Reading a nanobody's interface with an ArsR/SmtB transcription factor

The target, an ArsR/SmtB family transcription factor from the Rhizobium/Agrobacterium group: MRDFTFHPKNASALLNLLAHPARLRVLELVSETEWDVNSLATAVGLKQSALSQHLKKLRDAELVETRRDRQTVLYFCRQEAVGKILKTLRALAHLQGEKRFRRD

The starting nanobody: EVQLVESGGGLVQPGGSLRLSCAASGFAFDGPYGIGWVRRAPGKGEELVARIALAIGSTSYADSVKGRFTISADISKNTAYLQMNSLRVEDTAVYYCARLSQPEGGEALTVDYWGQGTLVTVSS

Structure prediction before any mutation:
């Protein structure tokens, strides 16, 4: 029977996957709505080649999913864990952001 | 220089059990990877029997093995396992460990790297 056991090695692997500003930004965007790759690259501020490397990591880990709409590939995220992590990170930034998490 | 080395295959009677191991080198299991077991039986194509997404721990199985096979991974040992229970003659195959990739827009997984394979023979 599984319940509330914390698994540090699995958690570390997930956190390593999230440990990049571009991947966090991608996950923010694709958790709210579906995005094509061109629009996502513009929104994240990356060339498509650099974005594609990050998207491959997220796809292979199953943090993001894709579907095809005609000739367009759309990215989305349905992982509740991602939403909870992002919410927590925003909450932490609020608690500390008056000095350290503000954008410079 | 990615390597996947399988072990644990052999001859077993129907109803028996085997545990396959896949020792990985050239990449770490704490990365964004999928690991799977693919089998090839004589006269049949390749069948992905089990898969694990290492970062989130999710698993899936072919209908032919559900309830009998269990995939797992030990990140600290960089090793994946396939526990095979209630073996049947039709499970006879060469079993390959594979590092998987998900193409954009498609449902079919692809294999980035193959192991050498380990033979499982289920026979009376």
């Amino acid at each position: 029977m599984r319940d509330f056991t914390f698994h540090p090695k699995n958690a570390s692997a997930l956190l390593n996957l999230l440990a990049h500003p571009a991947r966090l930004r991608v996950l923010e965007l694709v958790s709210e709505t579906e995005w094509d790759v061109n629009s996502l690259a513009t929104a994240v501020g990356l060339k498509q080649s650099a974005l594609s490397q990050h998207l491959k990591k997220l796809r292979d880990a199953e943090l993001v999913e894709t579907r095809r709409d005609r000739q367009t590939v759309l990215y989305f995220c349905r992982q509740e864990a991602v939403g909870k992590i992002l919410k927590t990170l925003r909450a932490l930034a609020h608690l500390q952001g008056e000095k350290r998490f503000r954008r410079d | 220089e990615v390597q996947l080395v399988e072990s644990g295959g052999g001859l077993v009677q129907p109803g028996g059990s085997l545990r396959l191991s896949c020792a990985a080198s050239g990449f770490a299991f704490d990365g964004p990877y999928g690991i799977g077991w693919v089998r090839r039986a004589p006269g049949k194509g390749e069948e992905l029997v089990a898969r694990i997404a290492l970062a989130i721990g999710s698993t899936s199985y072919a209908d032919s093995v559900k309830g009998r096979f269990t995939i797992s991974a030990d990140i600290s040992k960089n090793t994946a396992y396939l526990q095979m229970n209630s073996l049947r003659v039709e499970d006879t195959a060469v079993y390959y460990c594979a590092r998987l990739s998900q193409p954009e827009g498609g449902e079919a997984l692809t294999v980035d790297y193959w192991g050498q394979g380990t033979l499982v023979t289920v026979s009376s």

The site spans two helical stretches of the target, K9 to L17 and K56 to A61, loop residues including E62 and L63, and strand residues T66, R68, V73 and Y75. Numbering runs sequentially along each chain, not by an antibody scheme. All structures and binding outcomes here are computed, not measured. Each substitution is made in the working design, the best nanobody so far, and compared with it.

G106, in the binder's CDR3, only grazes target T66. Does G106L hurt predicted binding?

Result: Yes, badly. The variant cannot be placed reliably on the target. The loop may need glycine's flexibility here.

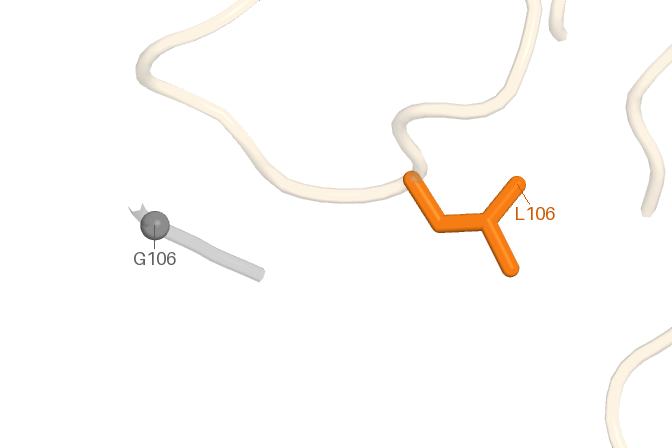
G106L overlaid on the earlier pose, with the old residue gray, the new orange, and no target residue (blue elsewhere) near enough to draw. Each close-up shows one of several predicted models, with close polar atoms joined by dashes; the discussion ignores those that don't recur across predictions.

R51, in CDR2, forms a salt bridge with target E62. Does R51H weaken binding?

Result: No, predicted binding looks unaffected, and R51 stays. Histidine hydrogen-bonds to E62, as binder Q102 now does, which may offset the lost salt bridge.

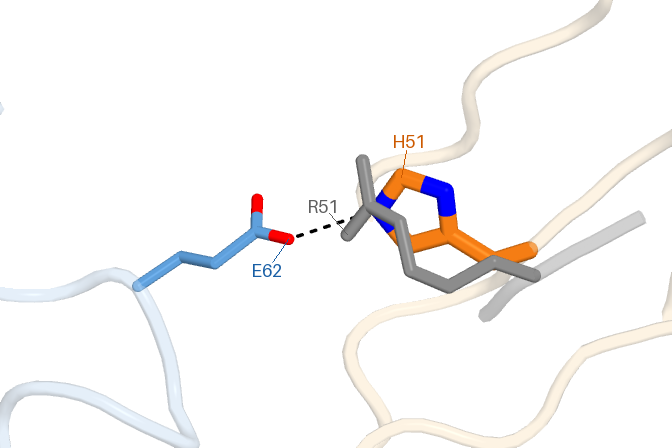
R51H beside target E62.

The backbone of CDR3's G105 hydrogen-bonds to target T66. What is the predicted consequence of G105D?

Result: Decline, and a large one. No dependable pose emerges, but a charged side chain may be hard to accommodate against the target's strands.

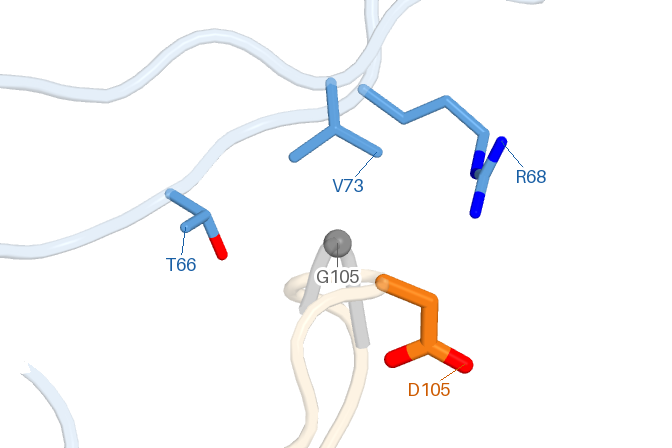
G105D with target T66, R68 and V73.

L100, also in CDR3, lightly brushes target D60. Does L100H hurt binding?

Result: Yes, it is predicted to. The pose is uncertain, and so slight an original contact does not explain the loss.

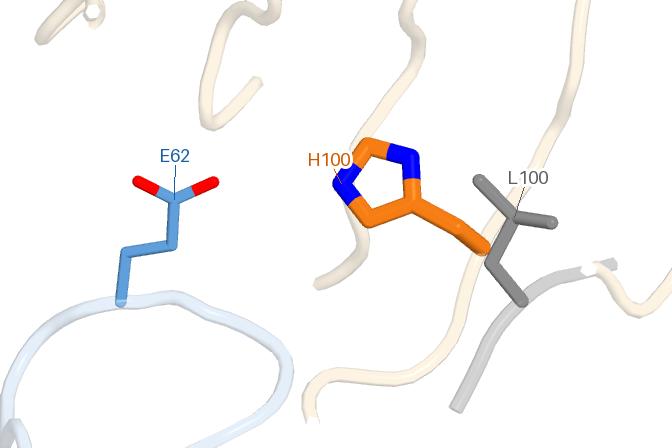
L100H near target E62.

Back at binder G105, with its backbone bond to target T66, does G105S weaken binding?

Result: Yes, in the prediction it does. The complex is not confidently modelled. Even a small polar group may be unwelcome here, though serine costs less than aspartate.

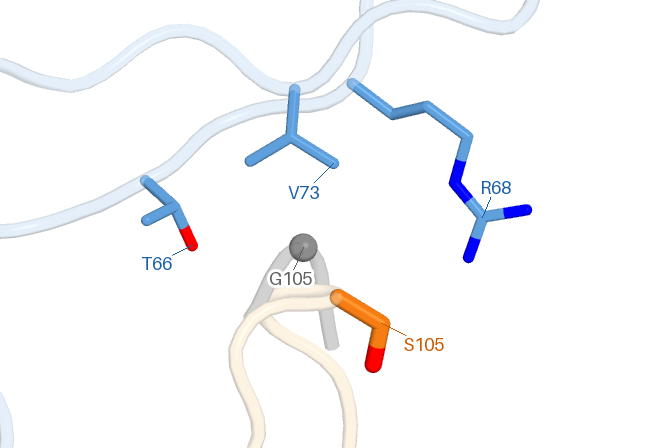
G105S with target T66, R68 and V73.

CDR3's E104 lies against target R59, V73 and Y75, with a salt bridge to R59 and a hydrogen bond to Y75. What word describes the expected effect of E104L?

Result: Decline, a steep one, with no trustworthy pose. Leucine can make neither polar interaction, which is the likely cause.

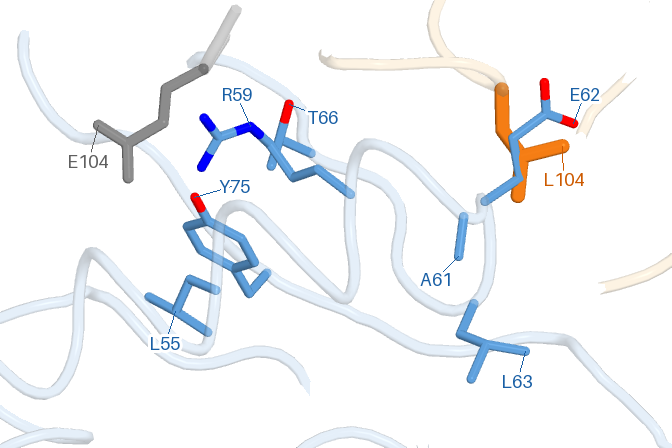
E104L overlaid on the earlier pose, with target residues including R59, T66 and Y75.

Q102, in CDR3, rests on target R59 and makes backbone hydrogen bonds with R59 and D60. Does Q102Y hurt binding?

Result: Yes, predicted binding falls sharply. The binder's placement is unresolved, but a rigid ring may fit poorly where flexible glutamine sits.

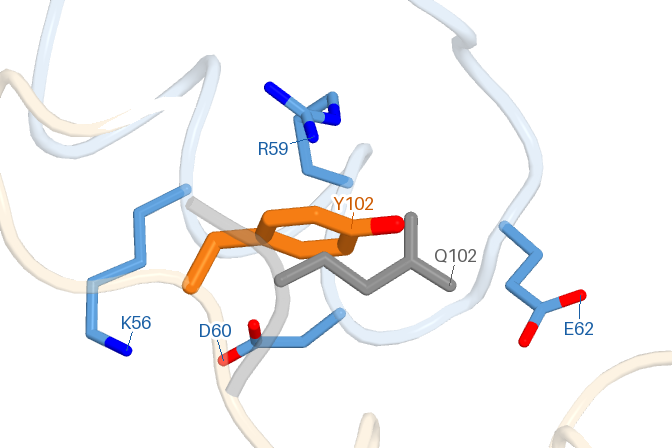
Q102Y with target K56, R59, D60 and E62.

Binder E104 reaches target R59, V73 and Y75. Does E104G weaken modelled binding?

Result: Yes, greatly, and no reliable pose is found. Glycine and leucine both lack the carboxylate, suggesting that this group matters more than simply filling space.

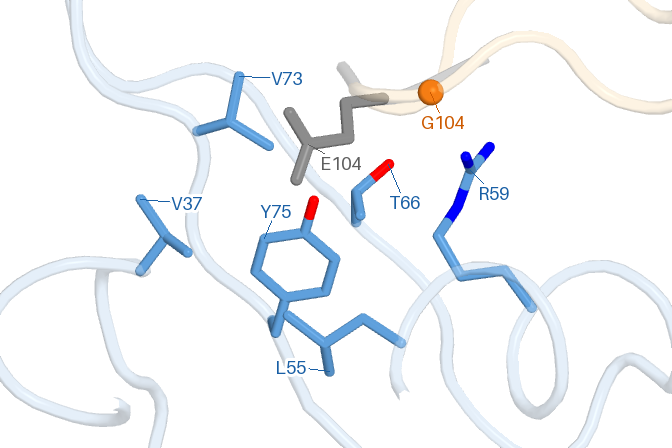
E104G with target residues including R59, V73 and Y75.

A55, in CDR2, skims target N10, A13, L14, L17 and A61. What does A55L do to predicted binding?

Result: Improvement. Leucine settles against A13 and L17, probably because a longer nonpolar side chain can cover a hydrophobic helix face that alanine hardly reaches. Binder P32 also gains contact with target A61. A55L joins the working design.

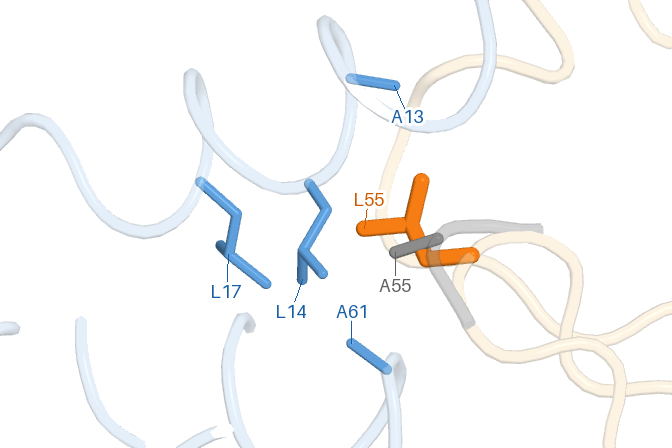
A55L with target A13, L14, L17 and A61.

CDR1's P32 now sits against target K57 and A61. Does P32D hurt binding?

Result: Yes, it hurts predicted binding, and the pose becomes doubtful. Any attraction to K57 apparently fails to replace proline's nonpolar surface or its restraint on the loop.

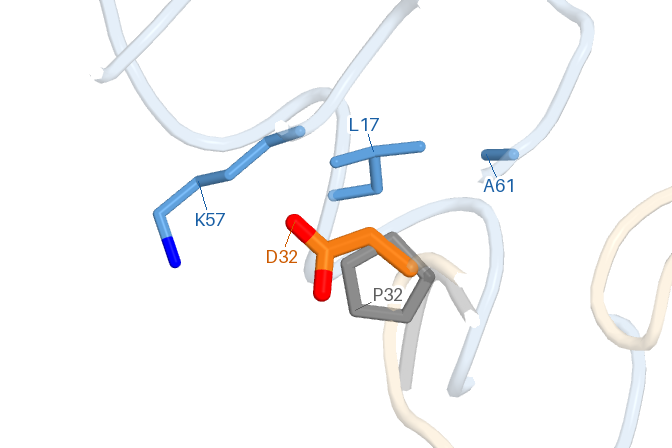
P32D with target L17, K57 and A61.

At that same proline, next to target K57 and A61, does P32N weaken binding?

Result: Yes, it is expected to. Asparagine makes only glancing contact with target L17, D60 and A61. Since a neutral replacement also loses ground, charge alone is unlikely to be the problem.

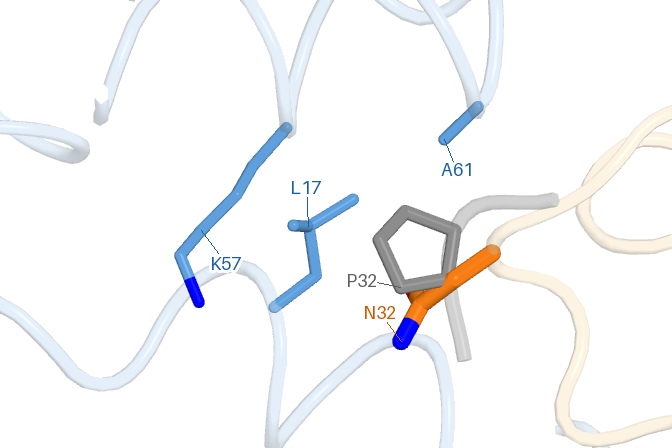
P32N with target L17, K57 and A61.

Binder G105 still bonds to target T66 through its backbone. What verdict sums up the predicted effect of G105A?

Result: None, so glycine stays. Alanine keeps that bond, adds a backbone bond to target R68, and leans on T66 and R67, while contacts elsewhere come and go. A methyl group seems tolerable where polar groups are not, although serine and aspartate were tried before A55L.

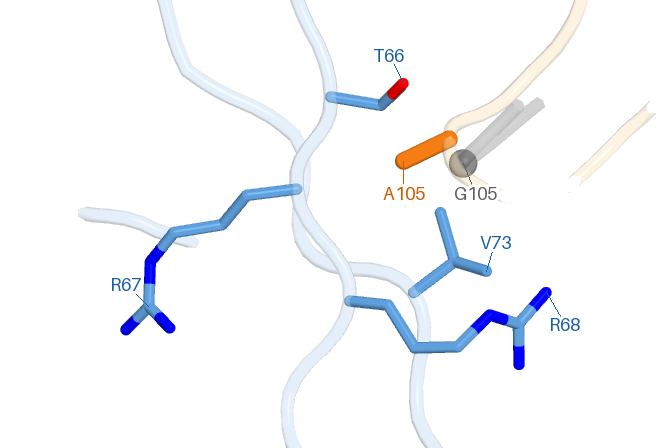
G105A with target T66, R67, R68 and V73.

Binder L55 contacts target A13 and L17. Does L55I hurt binding?

Result: No, it is predicted to help a great deal. Isoleucine keeps both contacts and adds target L14, while framework S76 gains a hydrogen bond to target K9. The two side chains are the same size, so branching nearer the backbone probably suits this helix face better. L55I is carried forward.

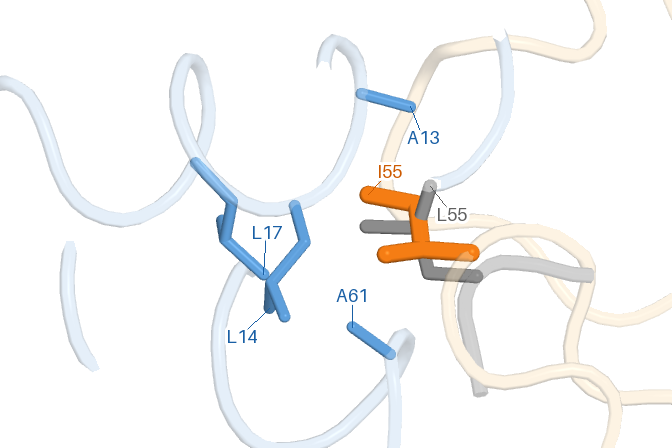
L55I with target A13, L14, L17 and A61.

G34, in CDR1, scarcely reaches target D60. Does G34F weaken binding?

Result: No, it greatly strengthens modelled binding. The ring lies against target D60 and E62, and neighbouring binder Y33 gains a backbone-to-backbone hydrogen bond with D60. Even acidic residues offer carbon surface to a ring, and filling this space plausibly outweighs the contacts lost by binder A53, S101 and Q102. G34F enters the working design.

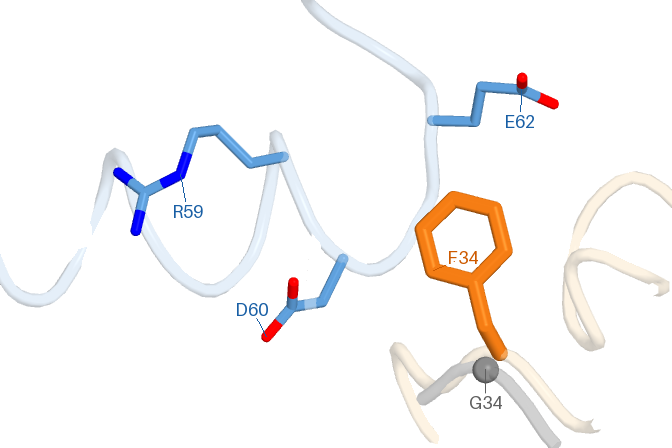
G34F with target R59, D60 and E62.

With F34 in place, binder P32 still meets target K57 and A61. What is the predicted consequence of P32D now?

Result: Decline. Aspartate touches target K57, D60 and A61, but puts its negative charge close to that of D60. Repulsion may add to the cost of losing proline.

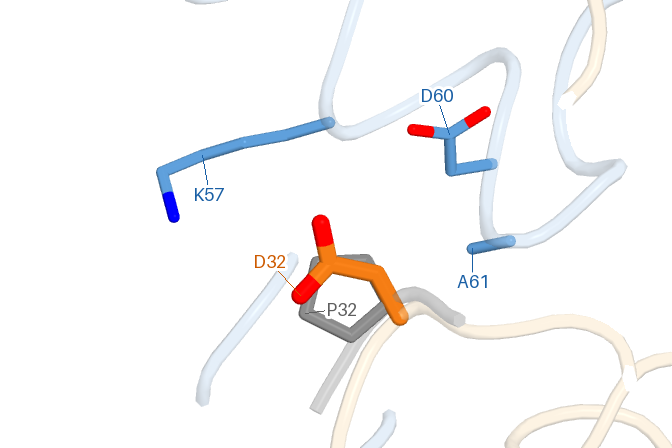
P32D with target K57, D60 and A61.

Binder Q102 retains its contact with target R59 and its backbone bonds to R59 and D60. Does Q102Y hurt binding in this design?

Result: Yes, computed binding drops. Tyrosine still rests on R59, with backbone bonds to target K56 and D60. But binder E104 loses its salt bridge to R59 and its hydrogen bond to target Y75, suggesting that the ring does its damage by disturbing a neighbour.

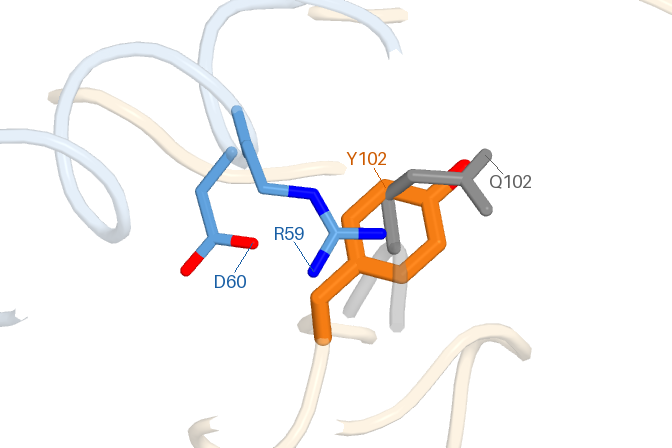
Q102Y with target R59 and D60.

I56, in CDR2, lies against target E62. Does I56H weaken binding?

Result: Yes, severely, in the prediction. Histidine keeps that contact and hydrogen-bonds to the backbone of target A61. However, binder Y33 loses its bond to target D60, and binder I55 leaves target L17. The new hydrogen bond probably cannot repay that disruption.

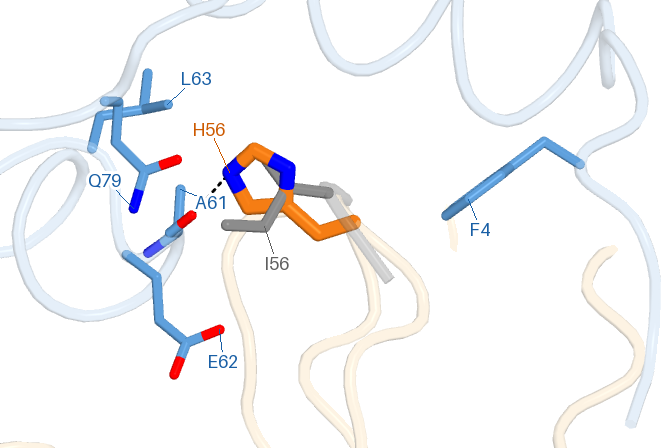
I56H with target F4, A61, E62, L63 and Q79.

The best design overall is G34F+A55I relative to the start, with far better predicted binding and a confidently modelled interface: EVQLVESGGGLVQPGGSLRLSCAASGFAFDGPYFIGWVRRAPGKGEELVARIALIIGSTSYADSVKGRFTISADISKNTAYLQMNSLRVEDTAVYYCARLSQPEGGEALTVDYWGQGTLVTVSS

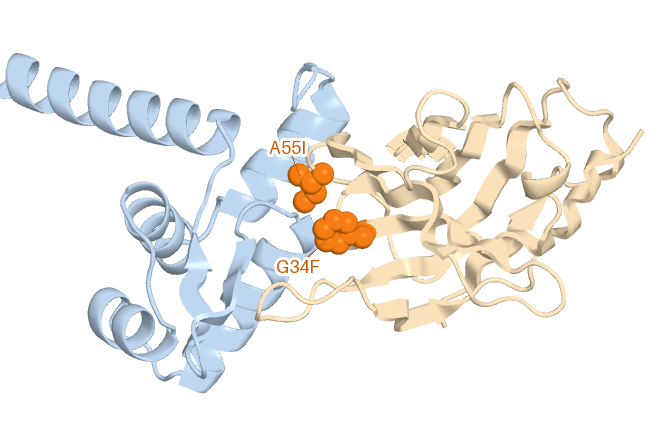
The final complex, with the target pale blue, the binder pale orange and the G34F+A55I side chains as orange spheres.

For this target, the predictions favor a branched hydrophobic side chain at binder position 55, isoleucine over leucine over alanine, to cover target A13, L14 and L17. They also favor phenylalanine at binder position 34, against target D60 and E62. Nearby, binder P32 and I56 fare better than the polar replacements tried, while position 51 can engage target E62 with either arginine or histidine.

In CDR3, they favor keeping E104 paired with target R59 and Y75, along with Q102 and L100. Binder position 105 suits glycine or alanine, and 106 glycine, with their backbones bonding to target T66. The binder changes to avoid are removing the carboxylate at 104, adding bulk at 102 or 106, placing polar side chains at 32 or 105, and putting histidine at 56 or 100.